Engineer: The target is NapD from Planctomycetaceae: MNISSMVITLVNDVAENSFVEESLAQIPCVEVGHRHGSKIPIVLEAEDEFDSREWFQRIAQLPGVLKVEVAFVSFEDLNPVTSQEVEPQE

The starting minibinder is: MSRRERRREILEIFDNLIDKAEKIIEEKMEEGESIEEISETVAEALIKELGKSGLNAEAIKALANLLFRVLEDLIEELEEKKEEEEEEEQ

Predicted starting complex, target first:
Amino acid sequence: MNISSMVITLVNDVAENSFVEESLAQIPCVEVGHRHGSKIPIVLEAEDEFDSREWFQRIAQLPGVLKVEVAFVSFEDLNPVTSQEVEPQE
Amino acid sequence: MSRRERRREILEIFDNLIDKAEKIIEEKMEEGESIEEISETVAEALIKELGKSGLNAEAIKALANLLFRVLEDLIEELEEKKEEEEEEEQ
Repeated sequence: MNISSMVITLVNDVAENSFVEESLAQIPCVEVGHRHGSKIPIVLEAEDEFDSREWFQRIAQLPGVLKVEVAFVSFEDLNPVTSQEVEPQE
Repeated sequence: MSRRERRREILEIFDNLIDKAEKIIEEKMEEGESIEEISETVAEALIKELGKSGLNAEAIKALANLLFRVLEDLIEELEEKKEEEEEEEQ
């Protein structure tokens, strides 16, 4: 699983950028933040980096989106239910 | 914690960090600080808040890098907004 944090920058044209949040909300496993001027923060979880890059490209092509900045945050492959940490070996 | 709850937690931290950055930028611009001084102040504040976030080191690094890439764009946007307001007051 791959968690991506993104900052979406909107175009200045209000008519063009008015529906971006609705378009973002259609993405599975997404959390959409508030508008901060022209910026919208989002967090998206995908199966892998390839799926995350596909979503990044699709978001960048949405009407009203000027650009997208992305950072990937990967968890280890360990299952959260088995989150007991292995003690460090000396 | 469920994957959805984790995404929401990360988003809330992310959203709050951008909001804080905007407030610092606006305050320091009113005080007449240079872009360089504002950037340094915001970066220090964001790192401090990320340190208190409870996120692991990899997540902190990823969010910090993302926010630093967006920081100059945020400053530029707020500076332009301030200039427009001053012109209207003349």

Where do they meet?

Analyst: Binder helices 1 and 3 cover the target's strands around Val7, Pro41 and Val43, with charged and polar residues at the edges. Structures and outcomes here are all computed, with no laboratory measurement.

Engineer: Each trial mutates the template, the best binder so far. First come glutamate 22 to threonine and glycine 51 to alanine. Glu22 hydrogen-bonds to target His36; Gly51 makes no steady contact.

Analyst: Predicted affinity holds level. Thr22 only grazes His36, so that bond seems dispensable.

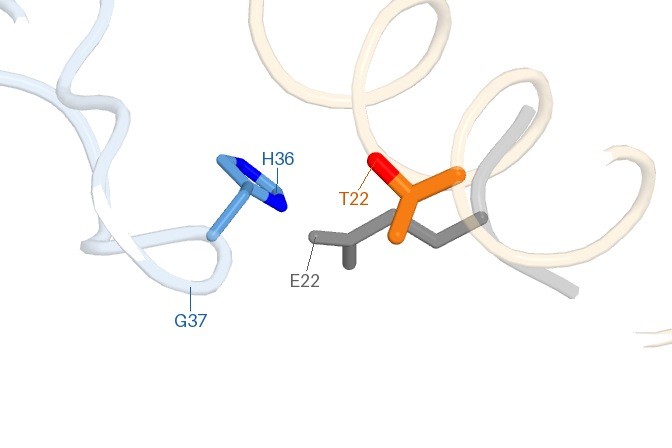
Glutamate 22 to threonine near target His36, with the old side chain gray, the new orange and target residues blue. Each close-up shows one of several predicted models, with close polar atoms joined by dashes; the text goes by what most predictions agree on, which may be fewer bonds.

Engineer: Arginine 3 to threonine, with leucine 11 to methionine? Arg3 pairs with target Glu45; Leu11 rests on target Glu31 to Gly33 and Pro41 to Val43.

Analyst: Predicted affinity decreases. Thr3 cannot form the salt bridge, and Met11 loses target Val32. Either could be responsible.

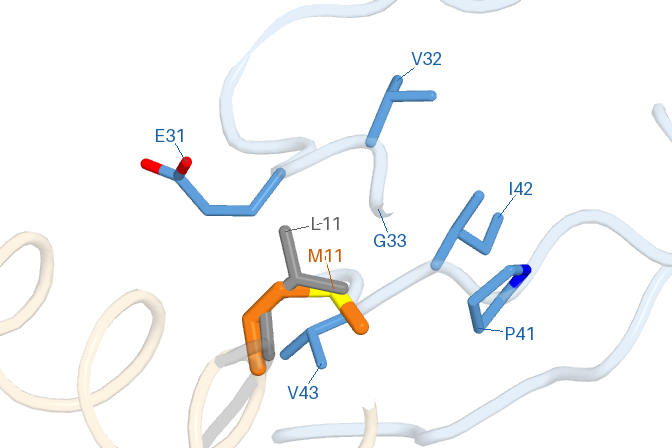
Leucine 11 to methionine beside target Val32, Pro41 and Val43.

Engineer: Arginine 7 to glutamine, and glutamate 77 to aspartate? Arg7 bridges target Glu31 and Glu45, while Glu77 engages target Ser38 and Lys39.

Analyst: The pair is predicted to be very harmful. Neutral Gln7 bonds to target Val43's backbone but forfeits both salt bridges, and Asp77, probably too short, loses its partners.

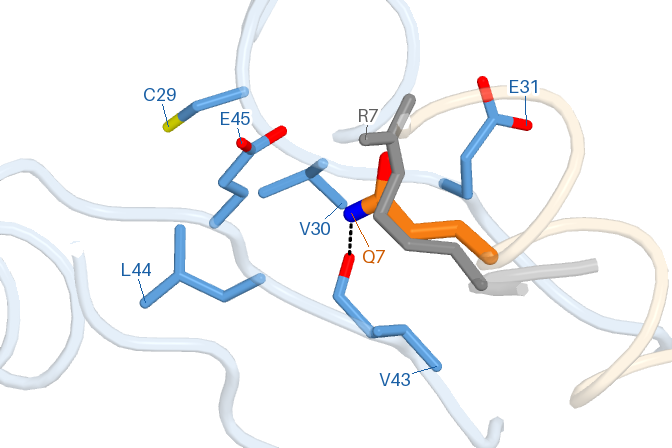
Arginine 7 to glutamine near target Glu31, Val43 and Glu45.

Engineer: Aspartate 19 to tyrosine, plus valine 70 to isoleucine? Asp19 brushes target His36; binder Val70 contacts target Val7, Lys39 and Glu69.

Analyst: Predicted affinity increases, and this becomes the template. Tyr19 still just brushes His36; Ile70 keeps Val7 and Lys39. Its extra carbon may fill space better, but the contacts show no clear cause.

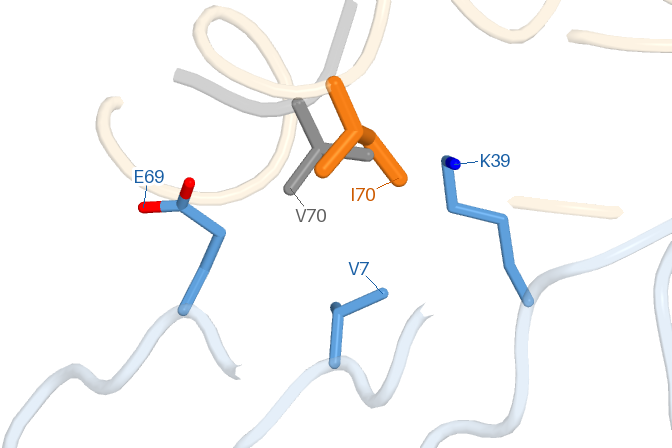
Valine 70 to isoleucine by target Val7, Lys39 and Glu69.

Engineer: What about arginine 4 to methionine and leucine 66 to phenylalanine? Arg4 skims target Glu31; Leu66 spans target Ser5 to Val7 and Glu69 to Ala71.

Analyst: Predicted affinity decreases sharply. Phe66 loses target Ser5 and Met6, and binder Ile70 leaves target Val7. The ring may fit poorly, though Met4 also removes a charge near Glu31.

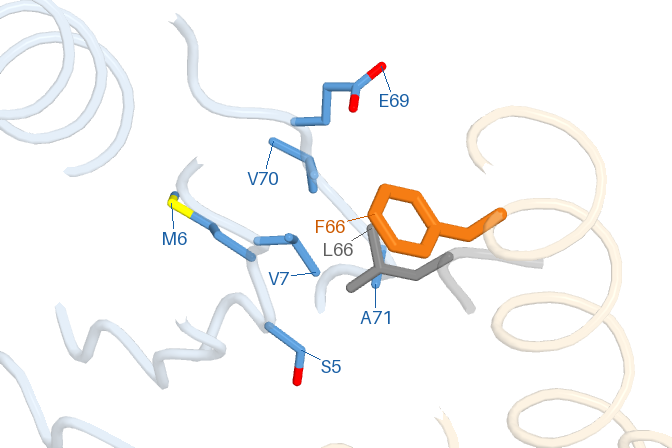
Leucine 66 to phenylalanine among target Ser5, Val7 and Ala71.

Engineer: Alanine 62 to serine, with leucine 66 to proline? Ala62 lightly touches target Ala71 and Phe72, beside Leu66's two-strand patch.

Analyst: This is predicted to be severely harmful. Ser62 stays peripheral, and Pro66 retains only Ala71. Proline probably also distorts helix 3, where binder Arg69 loses a bond to the target's backbone.

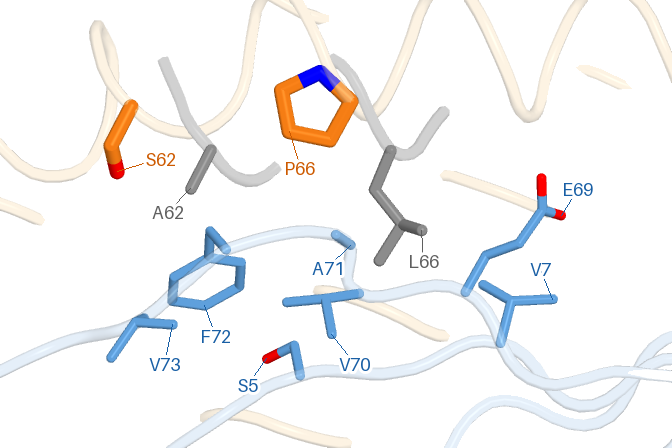
Leucine 66 to proline and alanine 62 to serine near target Val7, Ala71 and Phe72.

Engineer: Isoleucine 10 to methionine, and isoleucine 18 to aspartate? Ile10 meets target Val43; Ile18 meets target His36 and Pro41.

Analyst: Predicted affinity decreases greatly, and the binder's placement is too uncertain to read contacts. A charge against nonpolar Pro41 could be costly, but that is conjecture.

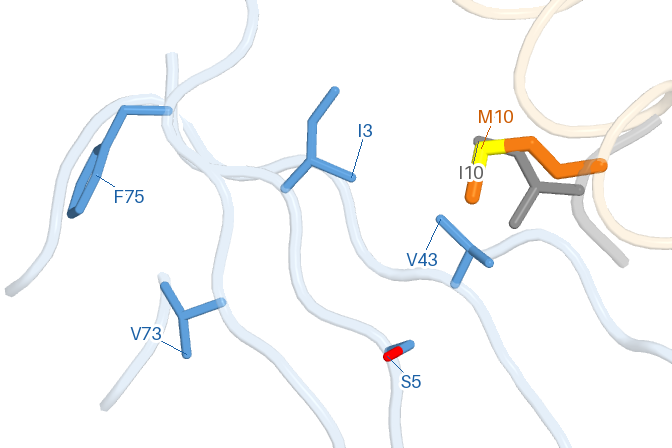
Isoleucine 10 to methionine near target Ile3, Val43 and Phe75.

Engineer: Phenylalanine 14 to methionine, alongside lysine 61 to arginine? Phe14 covers target Ser5 to Val7 and Pro41; Lys61 has no regular partner.

Analyst: The change is predicted to be helpful, so both mutations join the template. Met14 keeps only Ser5 and Pro41, and Arg61 stays off the target. A flexible chain might let the helices settle better, though neither mutation is isolated.

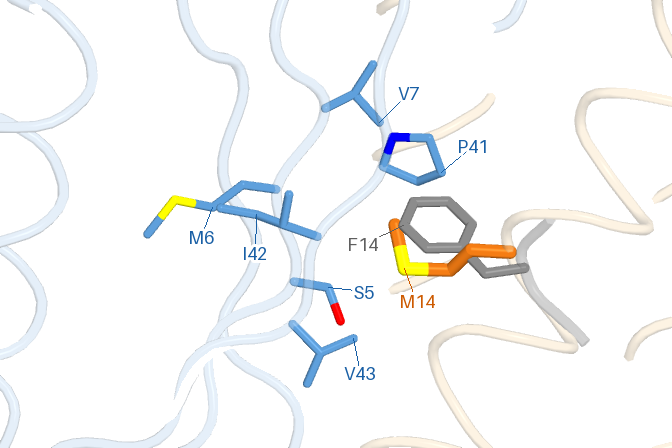
Phenylalanine 14 to methionine beside target Ser5, Val7 and Pro41.

Engineer: Arginine 7 to lysine, and aspartate 73 to glutamate? Arg7 holds the two target glutamates; Asp73 pairs with target Lys39 and Lys67.

Analyst: Predicted affinity decreases. Lys7 bridges only to target Glu45. Glu73 keeps both lysines but approaches target Glu69, a possible repulsion, and binder Glu77 loses its bridge to Lys39.

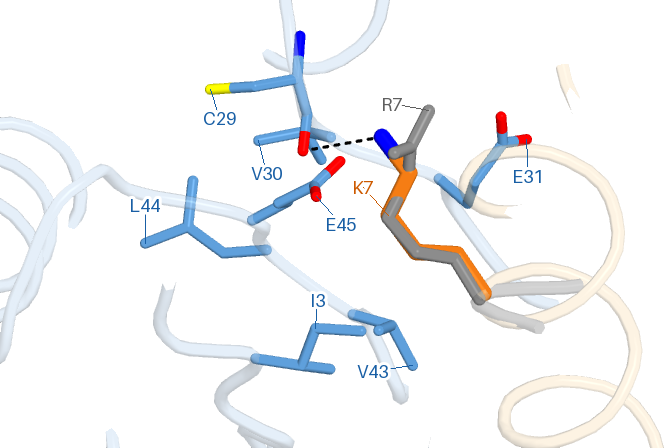
Arginine 7 to lysine near target Cys29, Glu31 and Glu45.

Engineer: And arginine 7 to lysine with lysine 48 to glutamate? Unlike the doubly bridged Arg7, Lys48 makes no steady target contact.

Analyst: That too is predicted to be harmful. Lys7 forms neither salt bridge, and Glu48 remains off the interface. Both lysine trials suggest that arginine's broad charged tip spans the glutamates better.

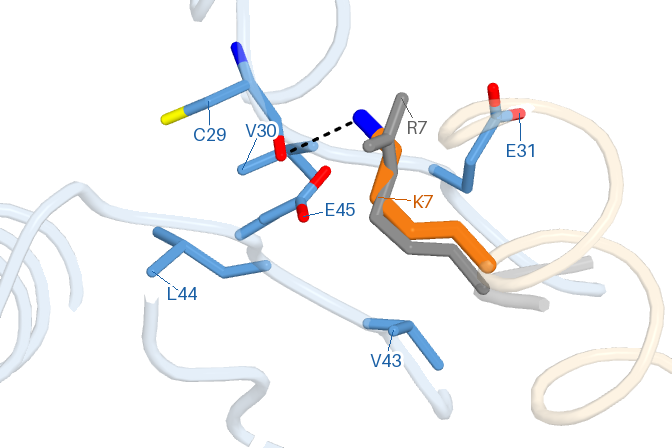
Arginine 7 to lysine by target Glu31, Val43 and Glu45.

Engineer: Aspartate 15 to glutamine, plus glutamate 77 to tyrosine? Asp15 hydrogen-bonds to target His34 and His36; Glu77 holds target Ser38 and Lys39.

Analyst: Predicted affinity decreases steeply. Gln15 keeps only a bond to His34's backbone, and Tyr77 merely leans on target Gly37. Losing two polar anchors likely explains it.

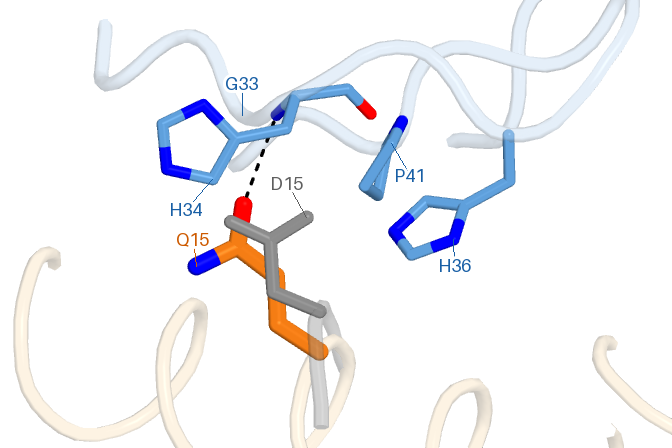
Aspartate 15 to glutamine near target His34 and His36.

Engineer: Glutamate 58 to glutamine, and leucine 63 to serine? They only graze target Ser74 and Ser5, respectively.

Analyst: The combination is predicted to be strongly harmful. Binder Met14 loses target Ser5 and Pro41, and binder Leu66 loses Ser5. Leu63 may support those neighbors in a way that small, polar serine cannot.

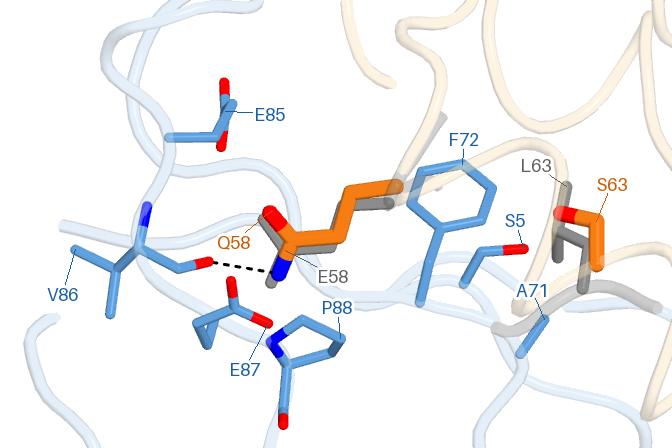
Glutamate 58 to glutamine and leucine 63 to serine, with target Ser5, Ala71 and Phe72.

Engineer: Leucine 11 to methionine, now with leucine 66 to histidine? Their patches include target Pro41 and Val7, respectively.

Analyst: Predicted affinity decreases by a wide margin. The binder shifts, with Met11 losing target Pro41 and Ile42. His66 bonds to the backbone of target Val70 and Ala71 but, like phenylalanine, abandons Ser5 and Met6. Leucine's shape seems to suit this patch better.

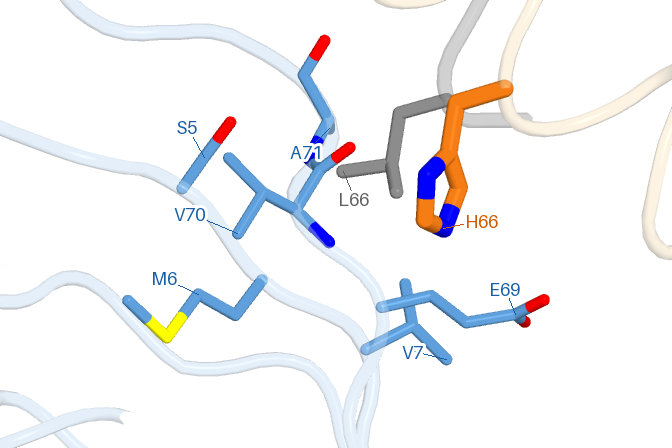
Leucine 66 to histidine near target Ser5, Val70 and Ala71.

Engineer: Arginine 8 to leucine, and tyrosine 19 to tryptophan? Arg8 forms a salt bridge with target Glu31; Tyr19 skims target His36.

Analyst: Together they are predicted to be harmless, and the template stands. Leu8 touches Glu31 without the bridge, while Trp19 lies against target His34 and His36. The effects may be small or may cancel.

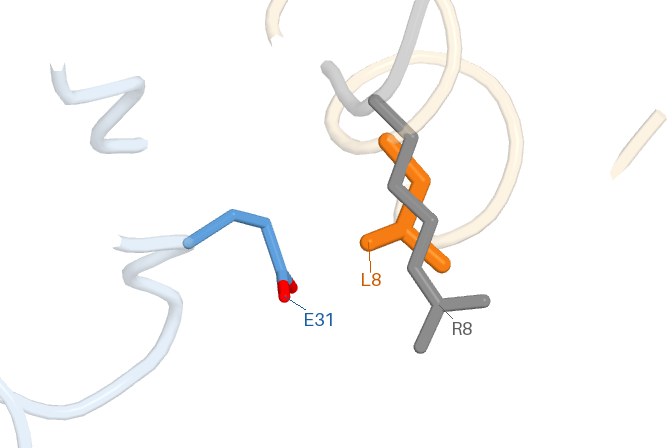
Arginine 8 to leucine beside target Glu31.

Engineer: Alanine 59 to glutamine, with isoleucine 70 to arginine? Ala59 contacts target Phe75; Ile70 contacts target Val7 and Glu69.

Analyst: A large decrease in affinity is predicted. Gln59 trades Phe75 for target Val73, and Arg70 brings positive charge close to target Lys39, which probably repels it.

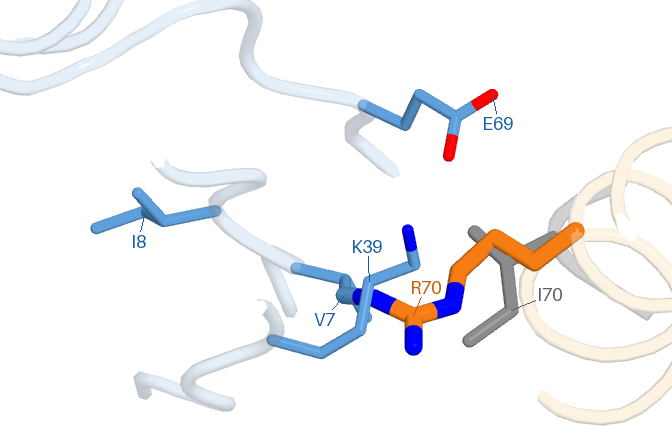
Isoleucine 70 to arginine near target Val7, Lys39 and Glu69.

Engineer: Isoleucine 10 to leucine, and leucine 11 to valine? Both contact target Val43; Ile10 also reaches target Phe75, and Leu11 target Val32 and Gly33.

Analyst: Predicted affinity is essentially unchanged, so neither is kept. Leu10 swaps Phe75 for target Val73. Val11 loses Val32 and Gly33 but keeps target Pro41 to Val43, which apparently suffices.

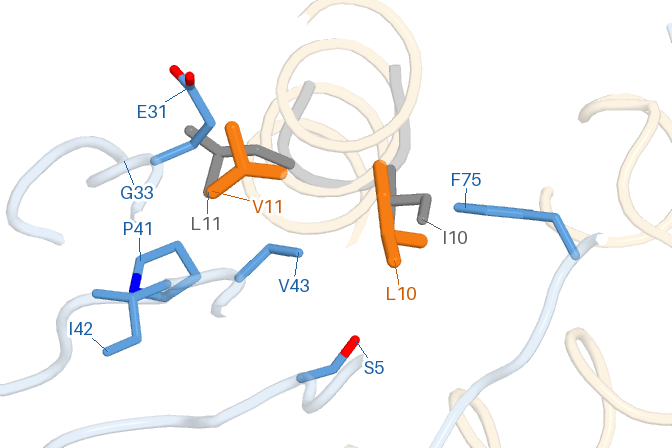
Leucine 11 to valine and isoleucine 10 to leucine near target Pro41, Val43 and Phe75.

Engineer: Which design is best overall?

Analyst: The template carrying Met14, Tyr19, Arg61 and Ile70, whose predicted affinity is far above the start's: MSRRERRREILEIMDNLIYKAEKIIEEKMEEGESIEEISETVAEALIKELGKSGLNAEAIRALANLLFRILEDLIEELEEKKEEEEEEEQ

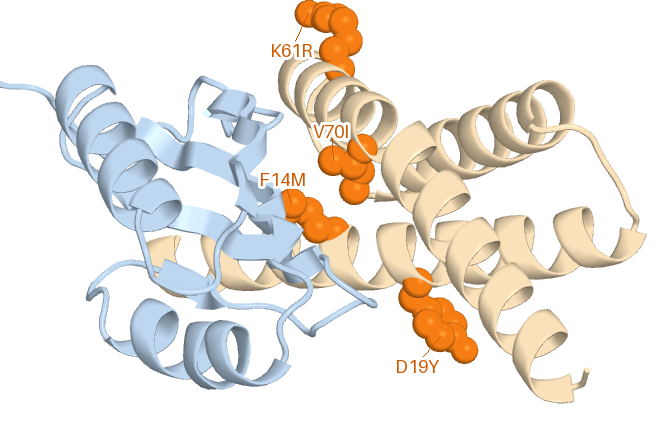
The final complex, with the target pale blue, the binder pale orange and the changed side chains as orange spheres.

Engineer: What does this target want from a binder?

Analyst: Mutations come in pairs, so individual preferences are inferred. The predictions favor a nonpolar center without rings: branched side chains at binder positions 10 and 11 over target Val43, Met14 and Ile18 against target Pro41, and Leu66 and Ile70 on target Val7, with Leu63 in support.

Around that center, they favor binder Arg3 and Arg7 facing the target's glutamates, Asp15 at its histidines, and Asp73 and Glu77 at its lysines. Binder positions 8, 19 and 22 look more tolerant. They disfavor rings or proline at 66, charge at 18 or 70, a small polar residue at 63, and replacing the charged anchors, even with side chains of the same charge.